# Reading a Mixed Surface: A Nanobody Against a DUF4304 Protein

A patch of protein surface that is greasy in the middle and charged at the edges sets a binder two problems at once. The greasy part rewards side chains that fill space and shed water. The charged part rewards partners of opposite charge or good hydrogen bonders, and punishes burying a charge with nothing to answer it. The DUF4304 domain-containing protein from an unclassified Mesorhizobium presents such a patch, and the binder here is a nanobody, which must meet it with three loops: CDR1, CDR2 and CDR3.

Target sequence: MAENEHGRIIASQAKIVLKPAGFRRKGQSRIWIADRGFWLSVVEFQPSSWSKGTYLNVAVHWLWGSLPETITFDRFERIGQFVPFESPAQFLPAVDQMAKKVVEIDQVHRSMFPSVQATAKILVNEIAAGRLRRVGGLPRRGGGRFGW

Starting nanobody sequence: QVQLVESGGGVVQTGDSLMLSCTVSGHISSNSLMGWFRQTPRKQREFVAAIHAKVDLEIYGNSVKGRFTVSRDNAKNMVYLRMNSLKPEDTAVYFCAVGKLFSLSNFRESDVDYWGQGTQVTVSS

This is the structural model for those sequences.
């Protein structure tokens, strides 16, 4: 089954920009994943049911929680506004820019999460500041595969 | 402790460019944004622009997008704000700010841990 035109542009531009940064496409979905050790860097080019185009969602999935095969968006943020598909000439550079923004954000997260211990401190501080809703929980002391 | 000292403010004319500088002293964590807010007598303190301490992730307020550029020089411990195409409504006290990264798309006053003393920018017609 062929993807539609704007879906093909998303897939091709994401591949050009994200693959060198260590991302791989999850099946034939609009989700790309990079393995960062105790967490996954996740990006989603989310469609709209109302119009052609895409949102850009970024997330972190922590690997220290319960182990369903399902990726959860434990630290989620929507980046920018919906980018409509109006033409290939308009859409191609817009998706390229979105993918380049993902690489920048991945670099931010890699800098923030250098170890389970450092990450736990950051998450505790975010909870104390009222900024994190505890999606995905905290790593457990002395417990599990990624205990600290 | 982090200390912030702004410089480069002054009086300019509509259409001019101006660059503000902020010297950042002390330890800045990898989870930090460095940037600029501004305040006028009629409005609450408004976010202007910020840059991540380690990565070239830049965030801009809607009123300055396309006209202002935030940058940093980590070797000199400096944060800059290049302001182009200045308008009278850009007249404000500009504050250097350092705070925590909680959002990849905005930097709120409540996220700020350290403020500079401010520098006046006045744009005359």
């Amino acid at each position: 089954m062929a993807e539609n035109e704007h879906g093909r542009i998303i897939a091709s531009q994401a591949k050009i920009v994200l693959k060198p940064a260590g991302f791989r496409r999850k099946g034939q979905s609009r989700i790309w994943i990079a393995d960062r050790g105790f967490w996954l860097s996740v990006v989603e080019f989310q469609p709209s049911s109302w119009s052609k185009g895409t949102y850009l969602n970024v997330a972190v999935h922590w690997l220290w929680g319960s182990l369903p095969e399902t990726i959860t968006f434990d630290r989620f943020e929507r980046i920018g506004q919906f980018v409509p598909f109006e033409s290939p000439a308009q859409f191609l550079p817009a998706v390229d820019q979105m993918a380049k923004k993902v690489v920048e954000i991945d670099q931010v997260h890699r800098s923030m999460f250098p170890s389970v211990q450092a990450t736990a401190k950051i998450l505790v501080n975010e909870i104390a500041a009222g900024r994190l809703r505890r999606v995905g929980g905290l790593p457990r002391r002395g417990g599990g595969r990624f205990g600290w | 402790q982090v200390q912030l000292v702004e410089s480069g403010g002054g009086v300019v004319q509509t259409g001019d460019s101006l660059m503000l500088s902020c010297t950042v002293s002390g330890h800045i964590s990898s989870n930090s944004l460095m940037g600029w807010f501004r305040q006028t007598p009629r409005k609450q303190r408004e976010f202007v622009a910020a840059i991540h301490a380690k990565v070239d992730l830049e965030i801009y307020g809607n009123s300055v997008k396309g006209r202002f550029t935030v940058s940093r020089d980590n070797a000199k411990n400096m944060v800059y704000l290049r302001m182009n195409s200045l308008k009278p409504e850009d007249t404000a006290v500009y504050f250097c700010a350092v705070g925590k990264l909680f959002s990849l798309s905005n930097f709120r006053e409540s996220d700020v841990d350290y403020w500079g003393q401010g520098t006046q920018v006045t744009v005359s017609s």

Numbering runs sequentially along each chain, so the nanobody's numbers do not follow an antibody scheme. Structures and outcomes alike are computed: interfaces were modelled, and the binding effects were predicted from those models, not measured. Whether any of these designs really binds is unknown.

In the starting model, the nanobody's CDR2 lay over the target's Val108, CDR1 reached the target's Ser111 and Met112, and CDR3 ran from Met112 to Glu77 and Arg131. Each trial changed the running best, which at first was this starting design.

## CDR3 between Glu77 and Arg131

The first trial put methionine in place of Leu104. For the binder in complex with the target, this was predicted to be a strongly affinity-reducing change, and the running best stayed as it was. Leu104 had packed against the target's Glu77, Ile79 and Ile105, while its backbone hydrogen-bonded to Glu77. No reliable placement emerged for Met104. Methionine is greasy too, so the likelier problem is its longer, more flexible shape.

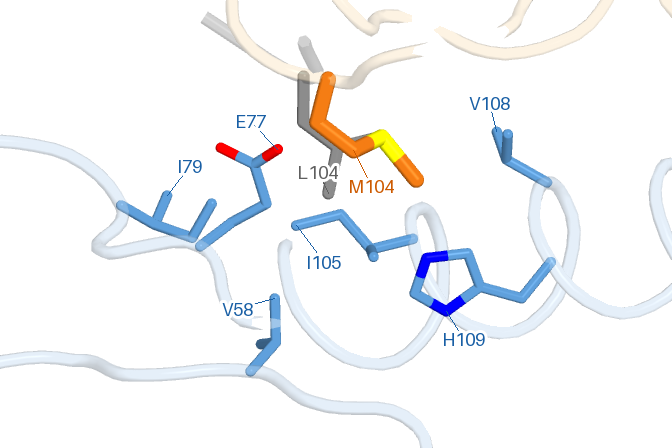
Methionine (orange) in place of Leu104 (gray) on the nanobody, with the target's Val58, Glu77, Ile79, Ile105, Val108 and His109 in blue. These views use one predicted model apiece and draw its polar contacts as dashes; only those that persist from model to model count as bonds in the text.

The second trial placed histidine in place of Phe102. The variant showed reduced binding to the target in the prediction, and it was not kept. Phe102 had lain against the target's Glu126, Ala129 and Arg131; the model could not settle His102 there. Histidine keeps an aromatic ring, but a smaller and more polar one, which may fill this site less well.

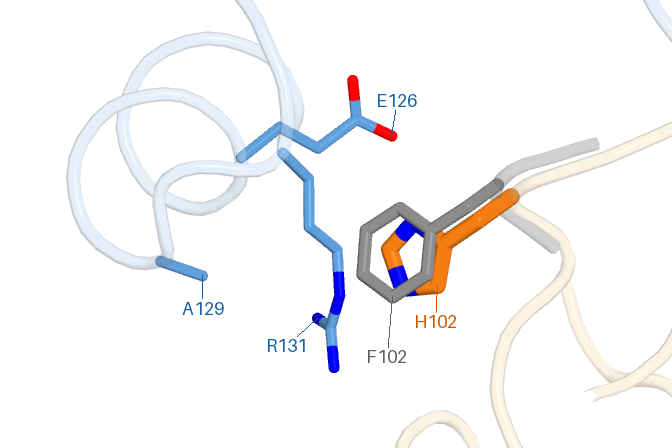
Histidine in place of Phe102, beside the target's Glu126, Ala129 and Arg131.

The third trial introduced tyrosine in place of Asp111. For binding to the target, this replacement was predicted to be highly detrimental, so the starting design remained the running best. Asp111 had formed a salt bridge with the target's Arg131. Tyrosine carries no negative charge to offer that arginine, a plausible reason for the loss, though the new contacts were too uncertain to read.

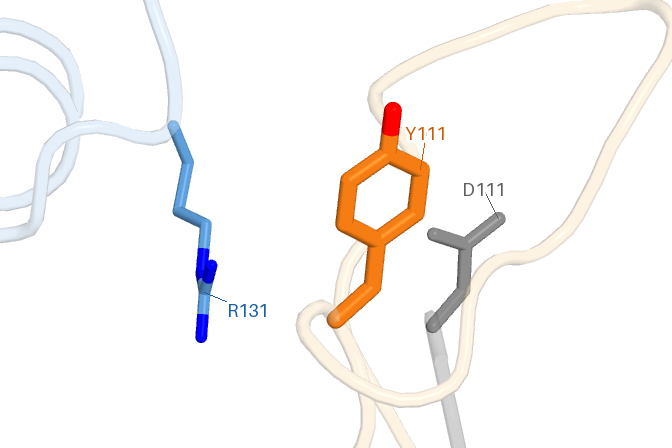
Tyrosine in place of Asp111, facing the target's Arg131.

## CDR2 over Val108

The fourth trial set asparagine in place of Val55. Given this replacement, the variant was expected to fall far short of the running best, and it was dropped. Val55 had packed on the target's Gln107 and Val108. Asparagine is similar in size but polar, so it probably gives up the greasy contact with Val108. Its own pose was not dependable.

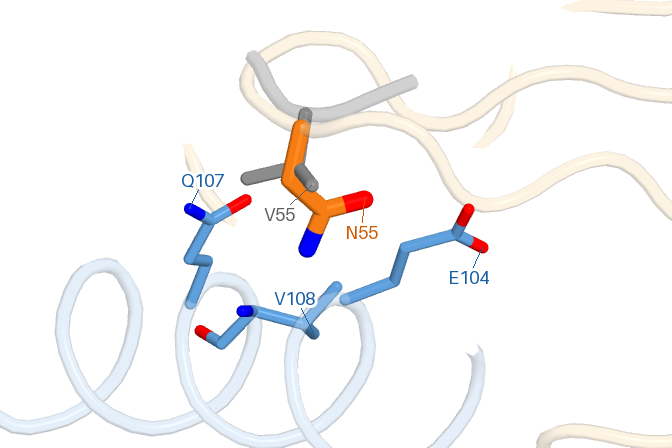
Asparagine in place of Val55, laid onto the earlier design's pose, with the target's Glu104, Gln107 and Val108.

The fifth trial kept the greasy character at that position, with isoleucine in place of Val55. Were the binder to take on this replacement, the predicted result would be a large loss of binding; valine stayed. Isoleucine is only slightly bigger, so the contact with Gln107 and Val108 may have little room to spare. That is an inference, since Ile55 had no trustworthy pose.

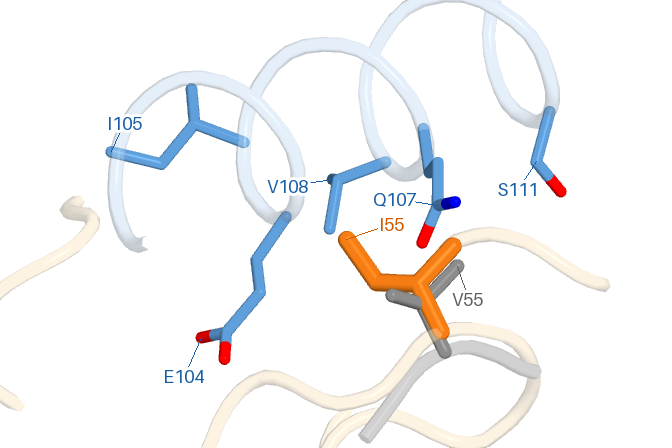
Isoleucine in place of Val55, laid onto the earlier design's pose, with the target's Glu104, Ile105, Gln107, Val108 and Ser111.

## CDR3 and CDR1 around Glu77, Ser111 and Met112

The sixth trial exchanged Ser103 for histidine. Predicted outcome: a large loss of affinity, with the running best unchanged. Ser103 had made a hydrogen bond to the target's Glu77. Histidine can also hydrogen-bond, so its bulk is the likelier obstacle, although the model did not fix where the ring would sit.

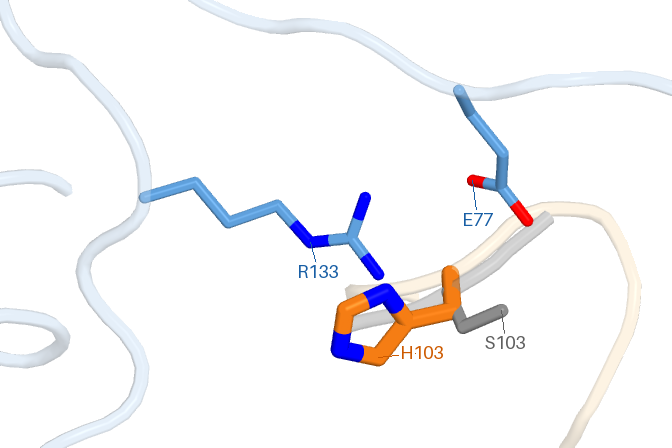
Histidine in place of Ser103, near the target's Glu77 and Arg133.

The seventh trial returned to Phe102, this time with leucine in its place. For the binder in complex with the target, this was predicted to be a strongly affinity-reducing change, and phenylalanine was retained. Leucine is greasy but smaller and not aromatic. It may therefore cover less of Glu126, Ala129 and Arg131, though its contacts could not be resolved.

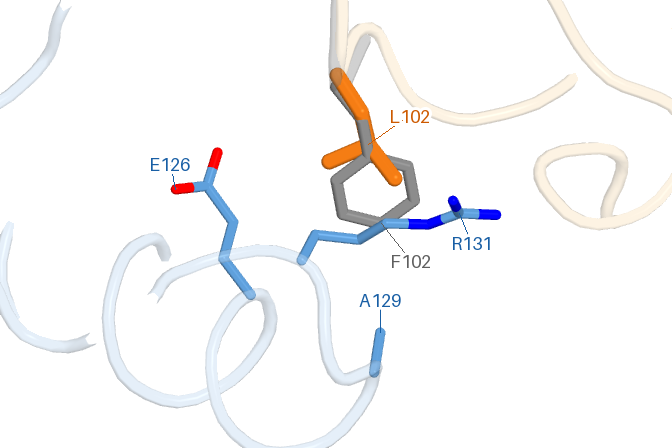
Leucine in place of Phe102, laid onto the earlier design's pose, with the target's Glu126, Ala129 and Arg131.

The eighth trial turned to CDR1, with glutamate in place of Ser30. The variant showed much reduced binding to the target in the prediction and went no further. The side chain of Ser30 had hydrogen-bonded to the backbone of the target's Ser111. Glutamate is longer and negatively charged, and its size may have disturbed that close approach; no clear arrangement replaced it.

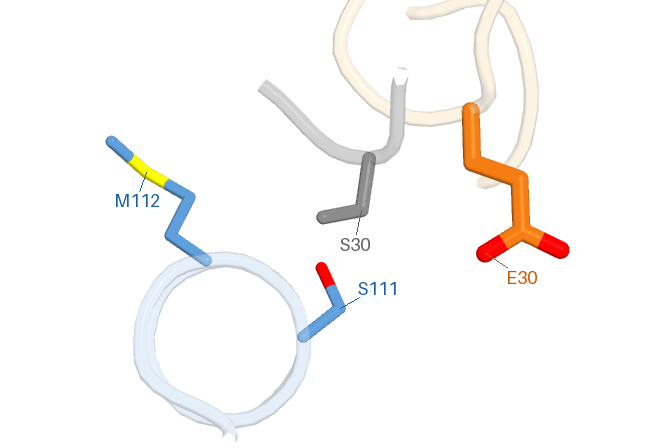
Glutamate in place of Ser30, beside the target's Ser111 and Met112.

The ninth trial installed tyrosine in place of Leu101. For binding to the target, this was predicted to be detrimental, and leucine stayed in the running best. Leu101 had packed on the target's Met112, one greasy side chain against another. Tyrosine is larger and carries a polar hydroxyl, either of which could spoil the fit, but the model left its position open.

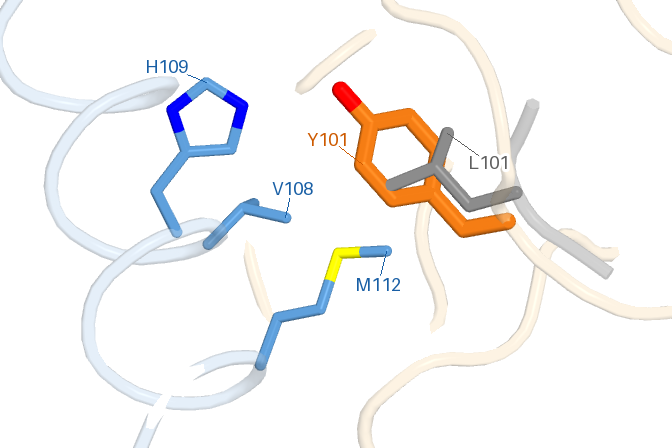
Tyrosine in place of Leu101, with the target's Val108, His109 and Met112.

The tenth trial tested arginine in place of Phe102. Given this replacement, the variant was expected to fall far short of the running best, and it was set aside. Arginine might have paired with the target's Glu126, yet it also brings a positive charge towards Arg131. Repulsion there, along with the lost aromatic ring, is a reasonable guess at the cause. No firm pose was available to check it.

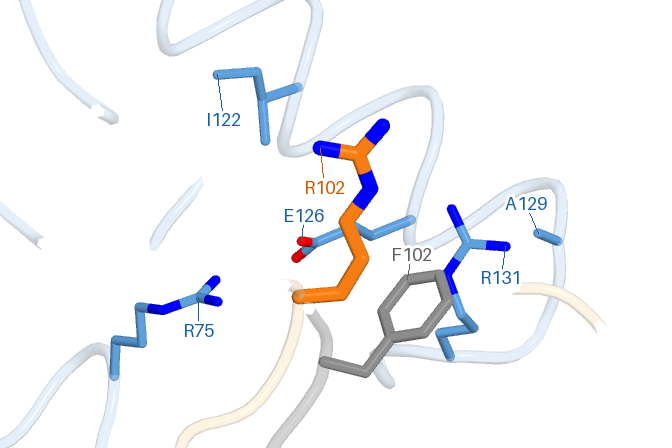
Arginine in place of Phe102, among the target's Arg75, Ile122, Glu126, Ala129 and Arg131.

## CDR2 from His52 to Lys54

The eleventh trial put isoleucine in place of His52. Were the binder to take on this replacement, a large loss of binding would be predicted; histidine was kept. His52 had packed on the target's Val108, where a greasy side chain might seem welcome. Isoleucine lacks histidine's flat, polar ring, which may matter here, but its modelled contacts were too unsure to say how.

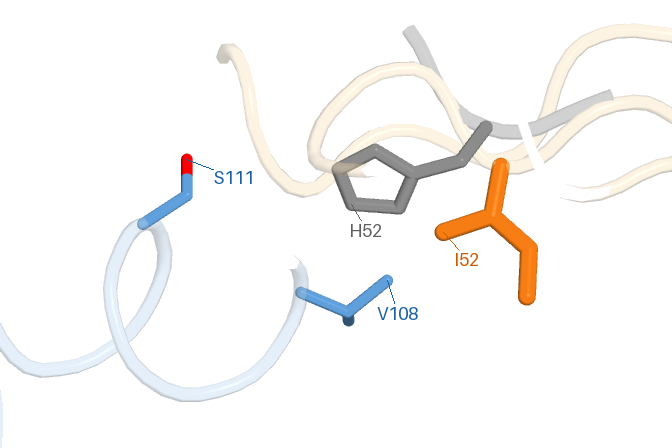
Isoleucine in place of His52, laid onto the earlier design's pose, with the target's Val108 and Ser111.

The twelfth trial placed proline in place of Lys54. Predicted outcome: a gain in affinity, and Pro54 was carried forward into a new running best. Lys54 had only grazed the target's Ser111, and Pro54 did the same, so the contacts do not explain the gain. Proline removes a charge and stiffens the chain, which might help the loop hold its shape.

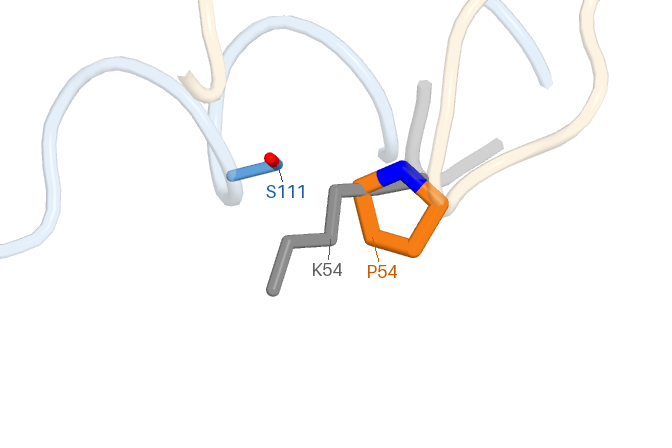
Proline in place of Lys54, near the target's Ser111.

## CDR3 at Glu77 and Arg131, with Pro54 in place

The thirteenth trial substituted leucine in place of Ser103. For the binder in complex with the target, this was predicted to be a strongly affinity-reducing change, and the design with Pro54 stood. Leucine cannot make the side-chain hydrogen bond that Ser103 gave Glu77, and it is bulkier. Either could account for the loss, though Leu103 itself was not placed with confidence.

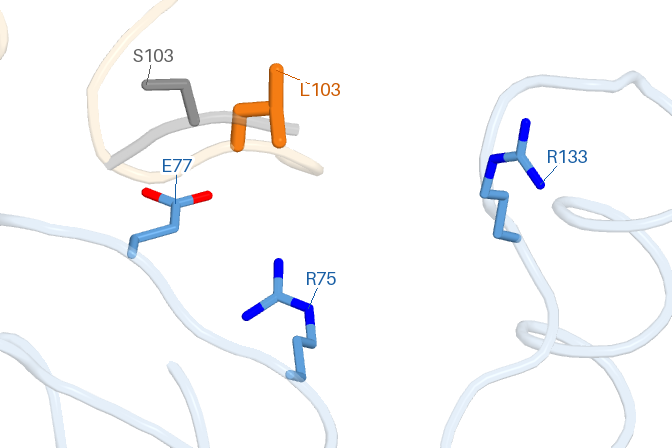
Leucine in place of Ser103, beside the target's Arg75, Glu77 and Arg133.

The fourteenth trial exchanged Asp111 for glutamate. The variant showed essentially unchanged binding in the prediction, so Asp111 stayed. In the running best's model, Asp111 only brushed the target's Arg131, whereas Glu111 packed on it and formed a salt bridge. Elsewhere, the binder's Asn31 gained packing and hydrogen bonds at Ser111. Why these extra contacts brought no predicted gain is unclear; at least the negative charge was preserved.

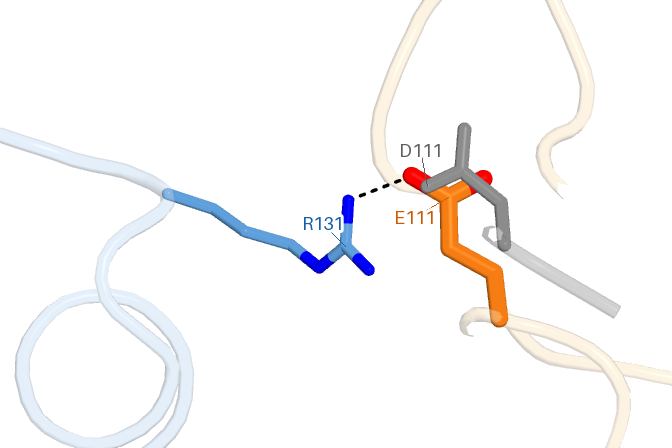
Glutamate in place of Asp111, with the target's Arg131.

The fifteenth trial repeated histidine in place of Phe102, now alongside Pro54. For binding to the target, it was predicted to be highly detrimental, and it was not adopted. In this background Phe102 packed on Glu126 and Arg131. Histidine's smaller, more polar ring again seems a poor substitute, though its pose was again unreliable.

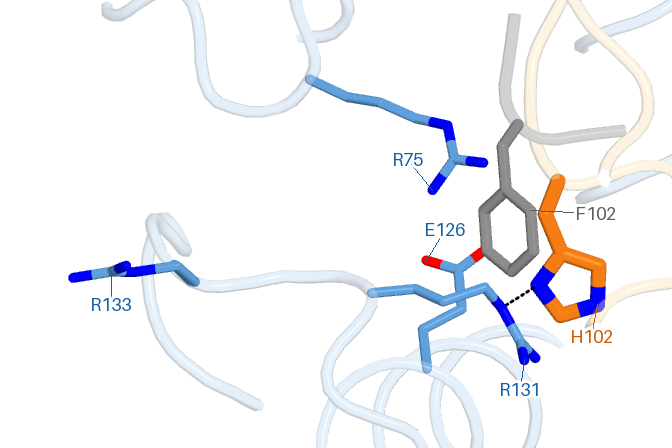
Histidine in place of Phe102 in the Pro54 design, with the target's Arg75, Glu126, Arg131 and Arg133.

## CDR1 and CDR2 beside Ser111

The sixteenth trial set aspartate in place of Ser30. Given this replacement, the variant was expected to surpass the running best by a wide margin, and Asp30 was carried forward with Pro54. Ser30 lost its hydrogen bond to Ser111's backbone, and Asp30 made no steady contact of its own. Neighbouring Asn31 did gain packing and hydrogen bonds at Ser111, but similar gains with Glu111 had brought no predicted benefit, so they are not a sufficient explanation.

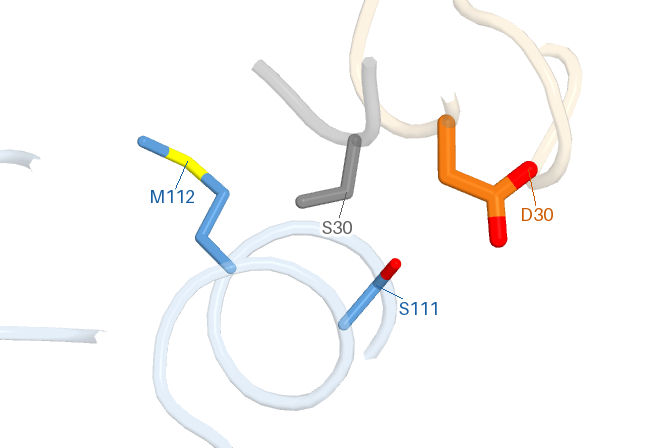
Aspartate in place of Ser30, near the target's Ser111 and Met112.

The seventeenth trial put glycine in place of Asp56. Were the binder to take on this replacement, the predicted result would be an improvement in binding, and Gly56 joined Asp30 and Pro54. Asp56 had no steady target contact; Gly56 came just within reach of the target's Glu104. Removing a negative charge near that glutamate may ease repulsion. Meanwhile, Asp30 gained a hydrogen bond to Ser111, and Asn31 exchanged its Ser111 contacts for packing on Ile122.

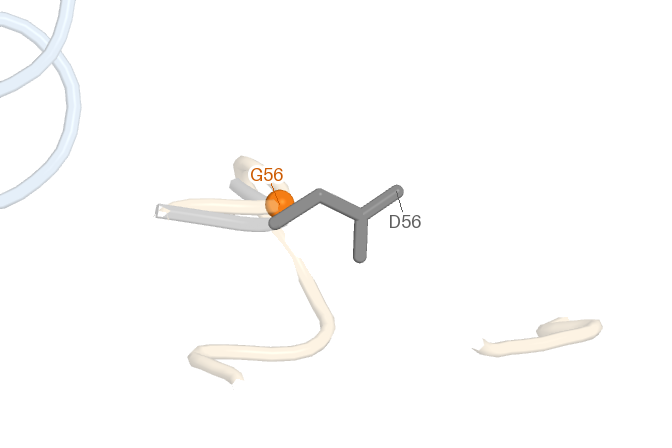
Glycine in place of Asp56 on the nanobody, with no target residue close enough to be drawn.

The overall best was therefore the design carrying Asp30, Pro54 and Gly56, predicted to bind far better than the start.

Final nanobody sequence: QVQLVESGGGVVQTGDSLMLSCTVSGHISDNSLMGWFRQTPRKQREFVAAIHAPVGLEIYGNSVKGRFTVSRDNAKNMVYLRMNSLKPEDTAVYFCAVGKLFSLSNFRESDVDYWGQGTQVTVSS

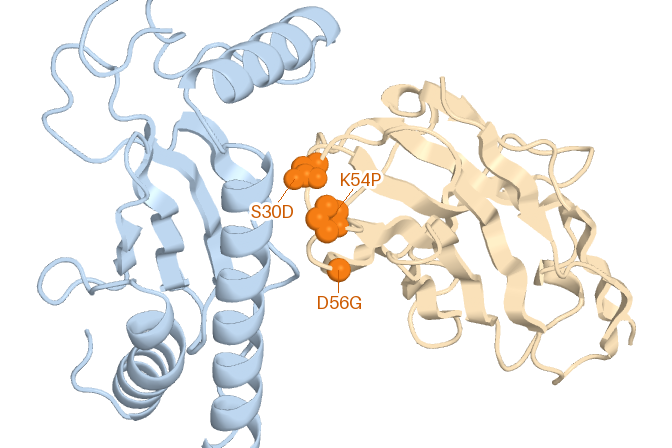
The whole final complex, with the target pale blue, the nanobody pale orange, and the side chains that differ from the start shown as orange spheres.

## What this target wants from a binder

The predictions favor keeping the greasy contacts closely fitted. Val55 over Gln107 and Val108, Leu101 on Met112, and Leu104 against Ile79 and Ile105 each lost out when replaced, even by another greasy residue at positions 55 and 104. His52 also seems to need more than greasiness. Position 102 favors a full aromatic ring: histidine, leucine and arginine all fell short.

At the charged edge, position 103 favors a small side chain that can hydrogen-bond to Glu77, and position 111 favors a negative charge facing Arg131, with aspartate and glutamate predicted to be about equal. Bulk at 103 and loss of charge at 111 are best avoided.

Around Ser111, the details matter more than a simple rule can capture. Aspartate was favored at position 30 and glutamate was not, but they were tried in different backgrounds, so length is only a likely reason. Proline at 54 and glycine at 56 were favored without strong contacts of their own. The broader lesson is that a residue beside the interface can matter as much as one within it, and that more modelled contacts do not guarantee a better predicted binder.